Substitutions in an antibody Fv against a Nocardioides winged helix-turn-helix domain-containing protein

Target, from unclassified Nocardioides: MLEVQDIRIDPATRRAWKGGDEVVLSRKEFDLVHALISRAGDIVTRDELMRDVWHTTFWTSSKTIDVHLGWVRRKLGDDSRRPHLITTIRGQGLRFEKEAPATKV

Starting Fv, numbered sequentially along its heavy (H:) and light (L:) chains: VH: EVQLVESGGGLVQPGGSLRLSCAASGFTSDIYSVHWVRQAPGKGLEWVASIYTRDGSTYYADSVKGRFTISADTSKNTAYLQMNSLRAEDTAVYYCARREPVTEYNPRPKDYWGQGTLVTVSS VL: DIQMTQSPSSLSASVGDRVTITCRASQSVFSSLAWYQQKPGKAPKLLIYSASTLQSGVPSRFSGSRSGTDFTLTISSLQPEDFATYYCQQDFSFHFTFGQGTKVEIK

Backbone model:
């Protein structure tokens, strides 16, 4: 069981939770969350995500990452404009946050 | 069109037993959880027990652990609460609540409640 | 168990008032907090889940917010149908707990 914030996943059963509520993720959605949460606090590059989730080292677009991220954010209750779970780091990749970012005025 | 109906409440003496049922109809998901929540007369809500139907995991409030058993028969779309060694403080309206997770077919978590069944524990 | 301390226990308000109810968790529950509305003789109704997300069909005058372990339910302009008892519930742990409730009464 991997746990960060109120997100829990179990790679053995491929189950995910937001708090005590189960969230049903597709195969690719689960693999995306797994890749990010296992490296929580670190930036996971788009190359690493394409290799590890989509099993390719040759690609011309990583838009599928953004599509799946949008679905993941919706299912986990993350806000794409002001995310507290998964942050996009422009030019680098994605980071699963260990704790919610501080709110600014 | 979806419906949860509790049944099995009634008057029982201390130390007695009752079995509550929560019958579900109109639901299409086979991944869900069932929660029993009770409310003593004039009091607030108290969570009692939960079952997750996918793996049969169960959880109990400390006040009922060892006395109550939650179960589910997914082939009958019915959950149960077996209540043994009943006490006066178990007197309450018992609600069943069904939670369905976010899925590709259910974009928001679903939360459904029955109307409750009264359990009275009195000499 | 995670204790949920809700305040006030009751309040009186008029139609059109801004109403604020608070709930404090005894430890971090992150955003795993729900708000329920209950009218006499009825089952509770989910208003807000994940601290701030409105459930389908809930009027936009309801809002929720989080600051650390402190959570707030706000009704921006109270309506006649909003006179009810409100409960917070943490759903972070598998051992769920409710606040004591806040009764909102007509003034």
């Amino acid at each position: 069981m991997l746990e960060v914030q109120d997100i829990r996943i179990d790679p053995a059963t491929r189950r995910a939770w937001k708090g005590g509520d189960e969230v049903v993720l597709s195969r690719k959605e689960f693999d995306l969350v797994h890749a990010l949460i296992s490296r929580a606090g670190d930036i996971v590059t788009r190359d690493e995500l394409m290799r590890d989730v989509w099993h390719t080292t040759f690609w011309t677009s990583s838009k599928t990452i953004d599509v799946h991220l949008g679905w993941v954010r919706r299912k986990l209750g993350d806000d794409s404009r002001r995310p507290h779970l998964i942050t996009t780091i422009r030019g680098q990749g994605l980071r699963f946050e260990k704790e919610a970012p501080a709110t600014k005025v | 069109e979806v419906q949860l109906v509790e049944s099995g409440g009634g008057l029982v003496q201390p130390g007695g037993s009752l079995r509550l049922s929560c019958a579900a109809s109109g639901f299409t998901s086979d991944i869900y959880s069932v929660h029993w929540v009770r409310q003593a007369p004039g009091k607030g809500l108290e969570w009692v027990a939960s079952i997750y139907t996918r793996d049969g995991s169960t959880y109990y409030a400390d006040s009922v652990k060892g006395r109550f058993t939650i179960s589910a028969d997914t082939s009958k779309n019915t959950a149960y609460l077996q209540m043994n060694s009943l006490r006066a403080e178990d007197t309450a309206v018992y609600y069943c609540a069904r939670r369905e997770p976010v899925t590709e077919y259910n974009p928001r978590p679903k939360d459904y409640w029955g109307q409750g069944t009264l359990v009275t524990v009195s000499s | 168990d995670i204790q949920m301390t809700q305040s006030p226990s009751s309040l009186s308000a008029s139609v059109g008032d801004r109403v604020t109810i608070t709930c404090r968790a005894s430890q971090s529950v992150f955003s795993s907090l729900a708000w329920y509305q209950q009218k006499p003789g009825k089952a509770p109704k989910l208003l807000i889940y994940s601290a701030s997300t409105l459930q389908s069909g809930v009027p936009s005058r309801f809002s929720g917010s989080r600051s650390g372990t402190d959570f707030t339910l706000t009704i921006s302009s109270l309506q006649p149908e909003d006179f009810a008892t409100y409960y917070c519930q943490q759903d972070f742990s598998f051992h769920f707990t409710f606040g004591q409730g806040t009764k909102v009464e007509i003034k």

All structures and binding outcomes here are computer predictions, not measurements.

1. Q: Does H:Ile31Leu + L:Phe92His impair binding? A: Yes, predicted binding is greatly impaired. In the starting design, H:Ile31 rests against target Val24, while L:Phe92 lies against target Asp6 and hydrogen-bonds through its backbone to Arg8. The variant cannot be placed reliably, and we cannot tell which substitution is responsible. The starting design remains the incumbent, our best so far.

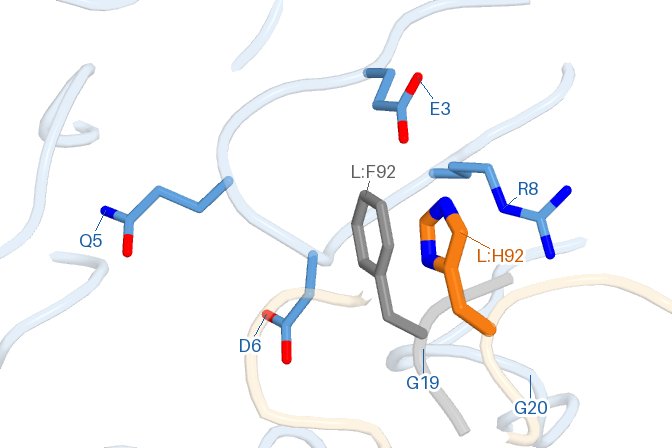
L:Phe92His near target Glu3, Gln5, Asp6, Arg8, Gly19 and Gly20, with the old side chain gray, the new orange and target residues blue. In every panel, a dashed line is a polar contact in that particular model; the text goes by what most predictions agree on, which may be fewer bonds.

2. Q: Is H:Arg54Glu favourable or unfavourable for binding? A: Strongly unfavourable, by prediction. H:Arg54 forms a salt bridge with target Glu22, despite lying against the like-charged Arg15. No dependable complex emerges for the variant, but glutamate plausibly turns attraction to Glu22 into repulsion. Arginine stays.

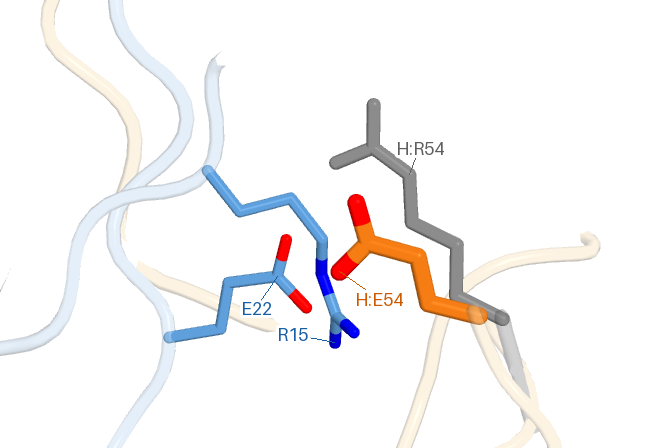
H:Arg54Glu, overlaid on the earlier design's pose, beside target Arg15 and Glu22.

3. Q: Does H:Ile31Tyr + L:Asp91His leave binding better or worse than the incumbent's? A: Better, as modelled, and both substitutions carry forward. Tyrosine keeps the contact with target Val24. Histidine preserves the backbone hydrogen bond to target Gly20 while removing a negative charge near Asp21. Elsewhere, H:Arg99, H:Val102 and H:Pro107 settle against target Asp21, Val23 and Arg74, respectively. Relief of repulsion is a reasonable explanation, though neither substitution is tested alone.

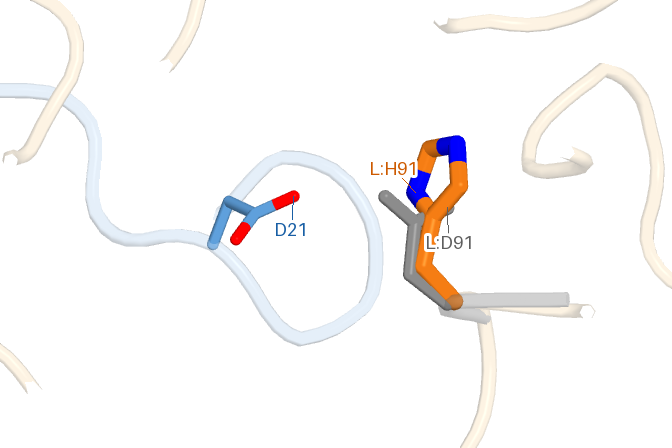
L:Asp91His beside target Asp21.

4. Q: Should we consider H:Pro109Tyr + L:Phe30Glu a downgrade from the incumbent? A: Yes, a large predicted downgrade, and it is dropped. H:Pro109 has no consistent contact, whereas L:Phe30 leans on target Gln5 and Asp6. Glutamate beside Asp6 could be repelled, but the variant's position is uncertain and replacing proline may also disturb its loop.

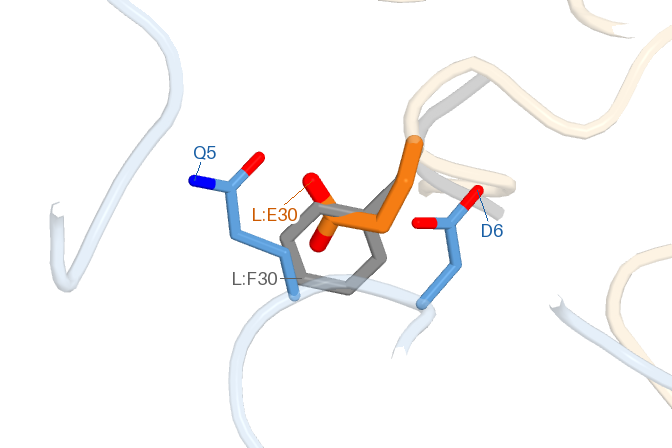
L:Phe30Glu beside target Gln5 and Asp6.

5. Q: If we make L:Phe92Leu + L:Phe94Leu, does binding suffer? A: Yes, computed binding suffers badly. L:Phe92 covers target Asp6, and L:Phe94 fits against target Arg8, Trp17 and Gly20. The leucine design finds no convincing placement, suggesting that at least one site needs a broad, flat ring beyond mere hydrophobicity. Both phenylalanines stay.

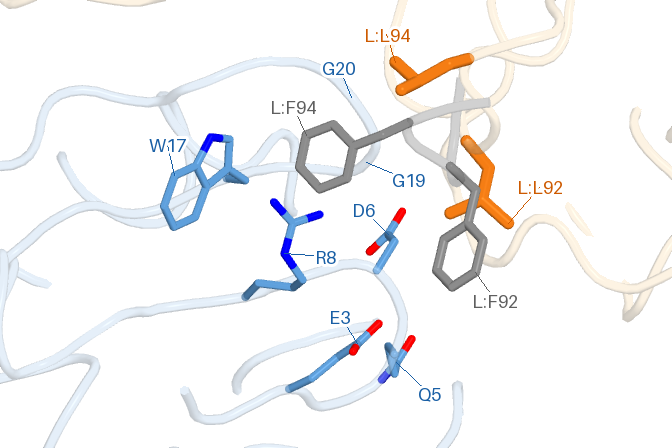
L:Phe92Leu + L:Phe94Leu among target Glu3, Gln5, Asp6, Arg8, Trp17, Gly19 and Gly20.

6. Q: Does H:Arg99Ser + L:Ser93His impair binding? A: Yes, severely in the prediction, so the incumbent stands. H:Arg99 makes a salt bridge with target Asp21, while L:Ser93 only grazes target Arg8. Losing the charge pair seems the likelier cause, although the substitutions come together and yield no trustworthy arrangement to inspect.

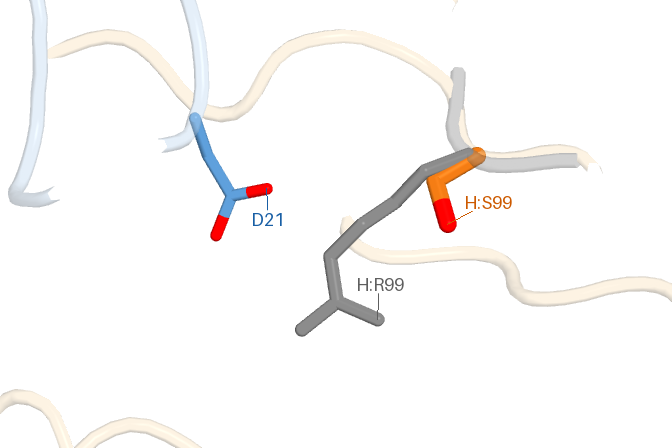
H:Arg99Ser, overlaid on the earlier design's pose, beside target Asp21.

7. Q: Is H:Pro107Leu favourable or unfavourable? A: Favourable for predicted binding, and this design becomes the incumbent. Proline contacts target Arg74; leucine reaches Lys75 too, probably because it suits the hydrocarbon stems of these helix residues. Nearby, H:Glu104 gains contact with target Trp71 and a salt bridge to Lys75, while L:Ser31 loses its hydrogen bond to target Lys18.

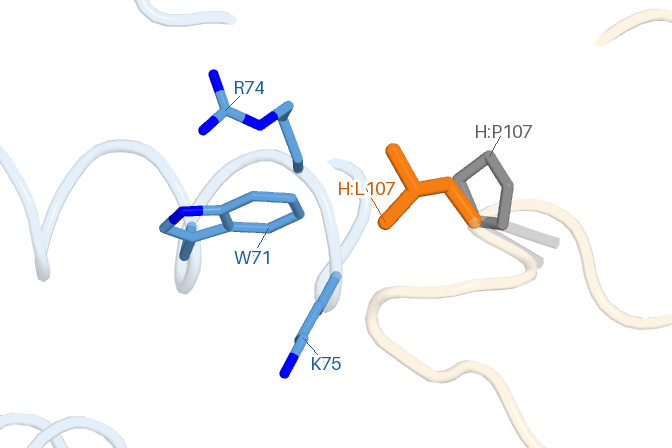
H:Pro107Leu beside target Trp71, Arg74 and Lys75.

8. Q: Is binding better or worse with H:Val102Trp + H:Thr103Ser + L:Val29Thr? A: Much worse, as computed, and none is kept. Tryptophan retains valine's backbone hydrogen bonds to target Glu22 and Val24 and its contacts with Val23 and Lys75. Serine still meets target Val24, and position L:29 still only brushes Asp6. Elsewhere, H:Leu107 loses target Lys75 and L:Tyr49 loses target Asp21. Tryptophan's bulk may displace its neighbours, but the contacts hardly explain so large a drop.

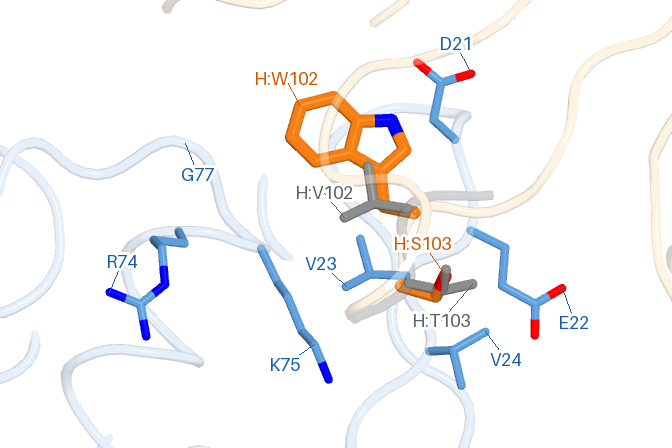
H:Val102Trp + H:Thr103Ser among target Asp21, Glu22, Val23, Val24, Arg74, Lys75 and Gly77.

9. Q: Should L:Ser93Gln count as a downgrade? A: No, it is predicted to be a lateral move, and serine stays. Serine skims target Arg8, and glutamine skims both Arg8 and Gly20. L:Ser31 regains its hydrogen bond to target Lys18, while H:Glu104 loses its salt bridge to target Lys75 and L:Phe96 its contact with target Gly20. The position itself appears peripheral.

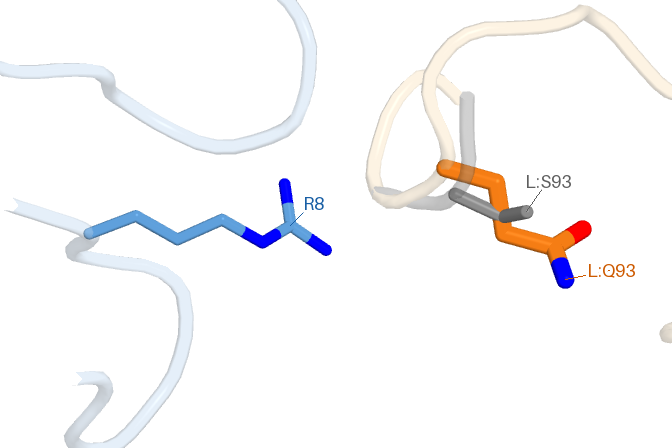
L:Ser93Gln beside target Arg8.

10. Q: If we make H:Glu104Tyr, does binding suffer? A: Yes, modelled binding suffers, so glutamate remains. Both side chains lie against target Trp71, but only glutamate pairs with Lys75. The charge probably helps, though design 9 loses that bridge without a net cost, so tyrosine's size may matter too.

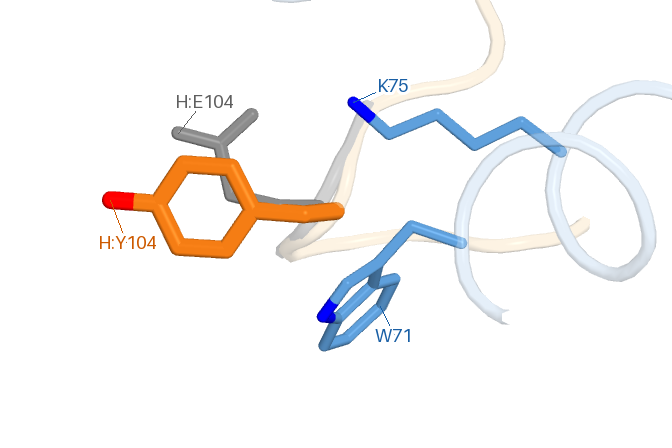
H:Glu104Tyr beside target Trp71 and Lys75.

11. Q: Does H:Tyr52Val + L:Phe30Gly + L:Phe94Val impair binding? A: Yes, expected binding falls sharply, and the design is discarded. H:Tyr52 contacts target Trp17 and hydrogen-bonds to the Gly20 backbone. L:Phe30 covers target Gln5 and Asp6, and L:Phe94 meets target Arg8, Trp17 and Gly20. Without these rings, no reliable binding geometry emerges. Lost packing is a likely cause, but we cannot apportion it.

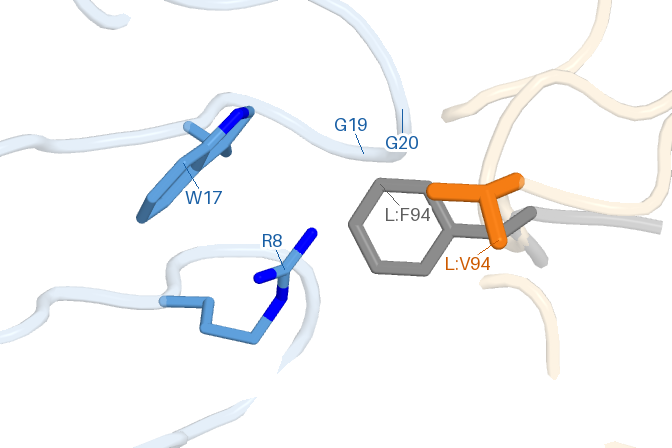
L:Phe94Val among target Arg8, Trp17, Gly19 and Gly20.

12. Q: Is H:Arg54Asn + H:Leu107Asp favourable or unfavourable? A: Unfavourable in the prediction, so the incumbent holds. Asparagine trades the salt bridge with target Glu22 for hydrogen bonds to Arg15 and Glu22. Aspartate keeps target Arg74 but loses Lys75. H:Glu104 also loses target Trp71 and Lys75, and H:Val102 its backbone bond to target Glu22. New hydrogen bonds from L:Ser31 to target Asp6, Lys18 and His84 apparently do not compensate. Notice that an acid placed near basic residues need not form a salt bridge.

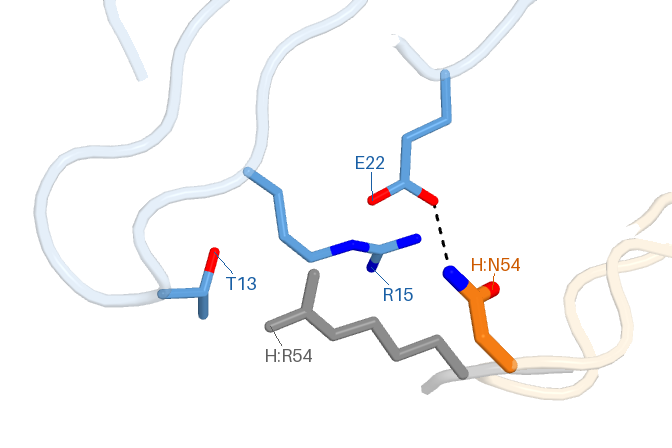
H:Arg54Asn beside target Thr13, Arg15 and Glu22.

13. Q: Does H:Val102Ile + L:Phe30Tyr + L:His91Ser leave binding better or worse? A: Better, by prediction, making this the incumbent. Isoleucine keeps the backbone bonds to target Glu22 and Val24 and the contacts with Val23 and Lys75. Tyrosine still covers target Gln5 and Asp6, and serine preserves the backbone bond to Gly20. L:Tyr49 loses target Asp21, suggesting that this contact is dispensable. Isoleucine may fill its space more fully, but the contacts neither explain the gain nor single out a substitution.

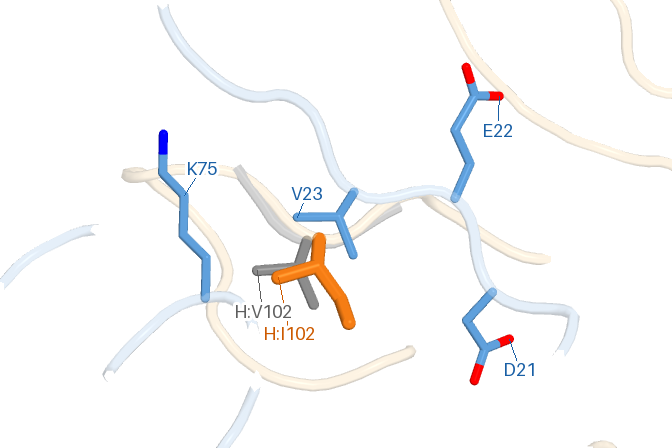
H:Val102Ile among target Asp21, Glu22, Val23 and Lys75.

14. Q: Should we regard H:Tyr52Trp + H:Leu107Ser + L:Ser93Gly as a downgrade? A: Yes, a steep computed downgrade, and it is set aside. Tryptophan gives up tyrosine's packing against target Trp17 and hydrogen bond to Gly20, leaving only glancing contacts. Serine scarcely reaches target Arg74 and misses Lys75, while H:Glu104 slips off target Trp71. Position L:93 remains marginal to target Arg8. As in design 12, losing leucine may loosen the hold on the helix, though its effect is not isolated.

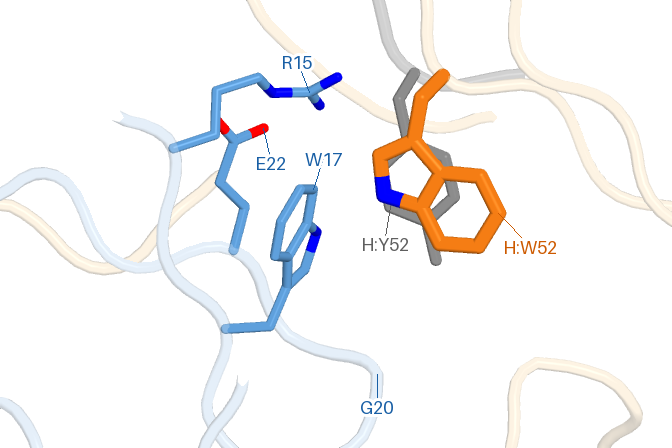
H:Tyr52Trp among target Arg15, Trp17, Gly20 and Glu22.

15. Q: If we make H:Pro109Arg, does binding suffer? A: No, predicted binding holds about steady, and proline stays. Proline hardly reaches target Asp21, whereas arginine forms a salt bridge with it. Since H:Arg99 already pairs with that aspartate, another positive partner may add little.

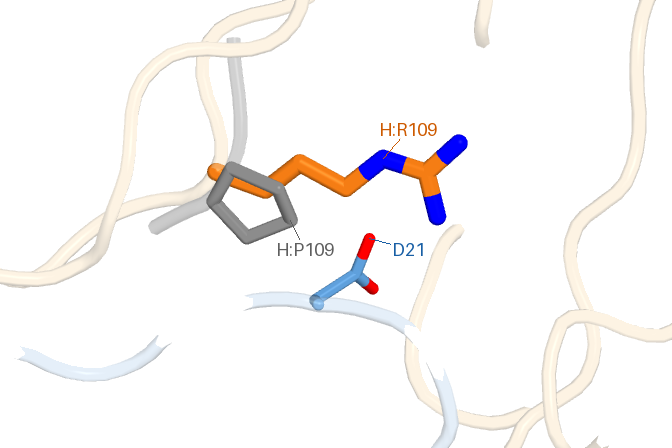
H:Pro109Arg beside target Asp21.

16. Q: Does H:Tyr52Gln impair binding? A: No, modelled binding is essentially intact, and the incumbent is retained. Glutamine gives up the contact with target Trp17 and the hydrogen bond to Gly20, merely brushing Arg15 and Glu22. L:Phe92 gains a backbone hydrogen bond with target Gly20, which may compensate. Tyrosine therefore looks replaceable, a reason not to blame designs 11 and 14 on its loss alone.

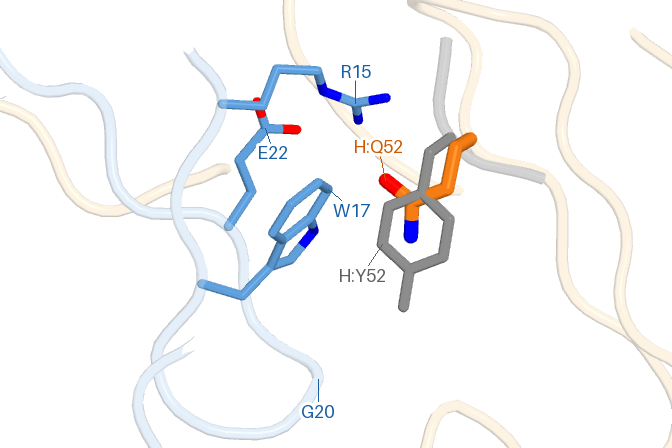
H:Tyr52Gln among target Arg15, Trp17, Gly20 and Glu22.

The best overall is design 13, predicted to bind far better than the start, with moderate confidence in its modelled interface. It carries H:Ile31Tyr + H:Val102Ile + H:Pro107Leu + L:Phe30Tyr + L:Asp91Ser.

Its sequence: VH: EVQLVESGGGLVQPGGSLRLSCAASGFTSDYYSVHWVRQAPGKGLEWVASIYTRDGSTYYADSVKGRFTISADTSKNTAYLQMNSLRAEDTAVYYCARREPITEYNLRPKDYWGQGTLVTVSS VL: DIQMTQSPSSLSASVGDRVTITCRASQSVYSSLAWYQQKPGKAPKLLIYSASTLQSGVPSRFSGSRSGTDFTLTISSLQPEDFATYYCQQSFSFHFTFGQGTKVEIK

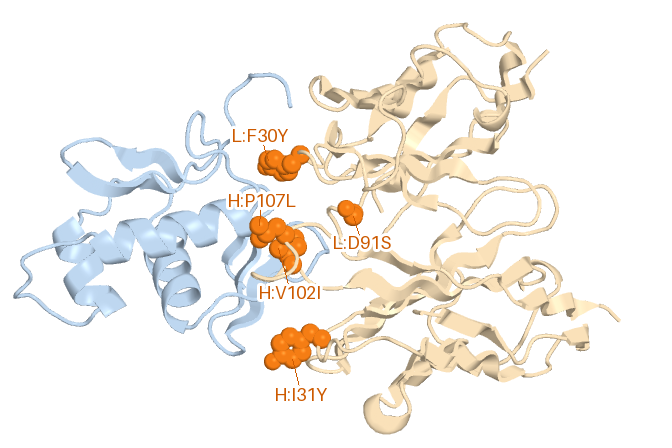
The whole final complex, with the target pale blue, the binder pale orange and side chains that differ from the start as orange spheres.

What does this target want from a binder? The predictions favour a heavy-chain loop that pairs its backbone with target Glu22 and Val24 and also reaches the helix. That calls for a medium-sized aliphatic residue at H:102, leucine at H:107 against target Arg74 and Lys75, and glutamate at H:104 beside target Trp71 and Lys75. They also favour arginine at H:54 and H:99, facing target Glu22 and Asp21. Single substitutions support the choices at H:54, H:104 and H:107; the others rest on combined changes.

On the light chain, again judging from combined changes, the predictions favour aromatic rings at L:30, L:92 and L:94 over target Gln5, Asp6, Arg8 and Trp17, and an uncharged residue at L:91 whose backbone bonds to target Gly20. Glutamine is tolerated at H:52 or L:93, as is arginine at H:109, without clear gain. The predictions argue against acids facing target Asp6, Asp21 or Glu22, against shrinking the light-chain rings and, more tentatively, against great bulk at H:102 or a short polar side chain at H:107.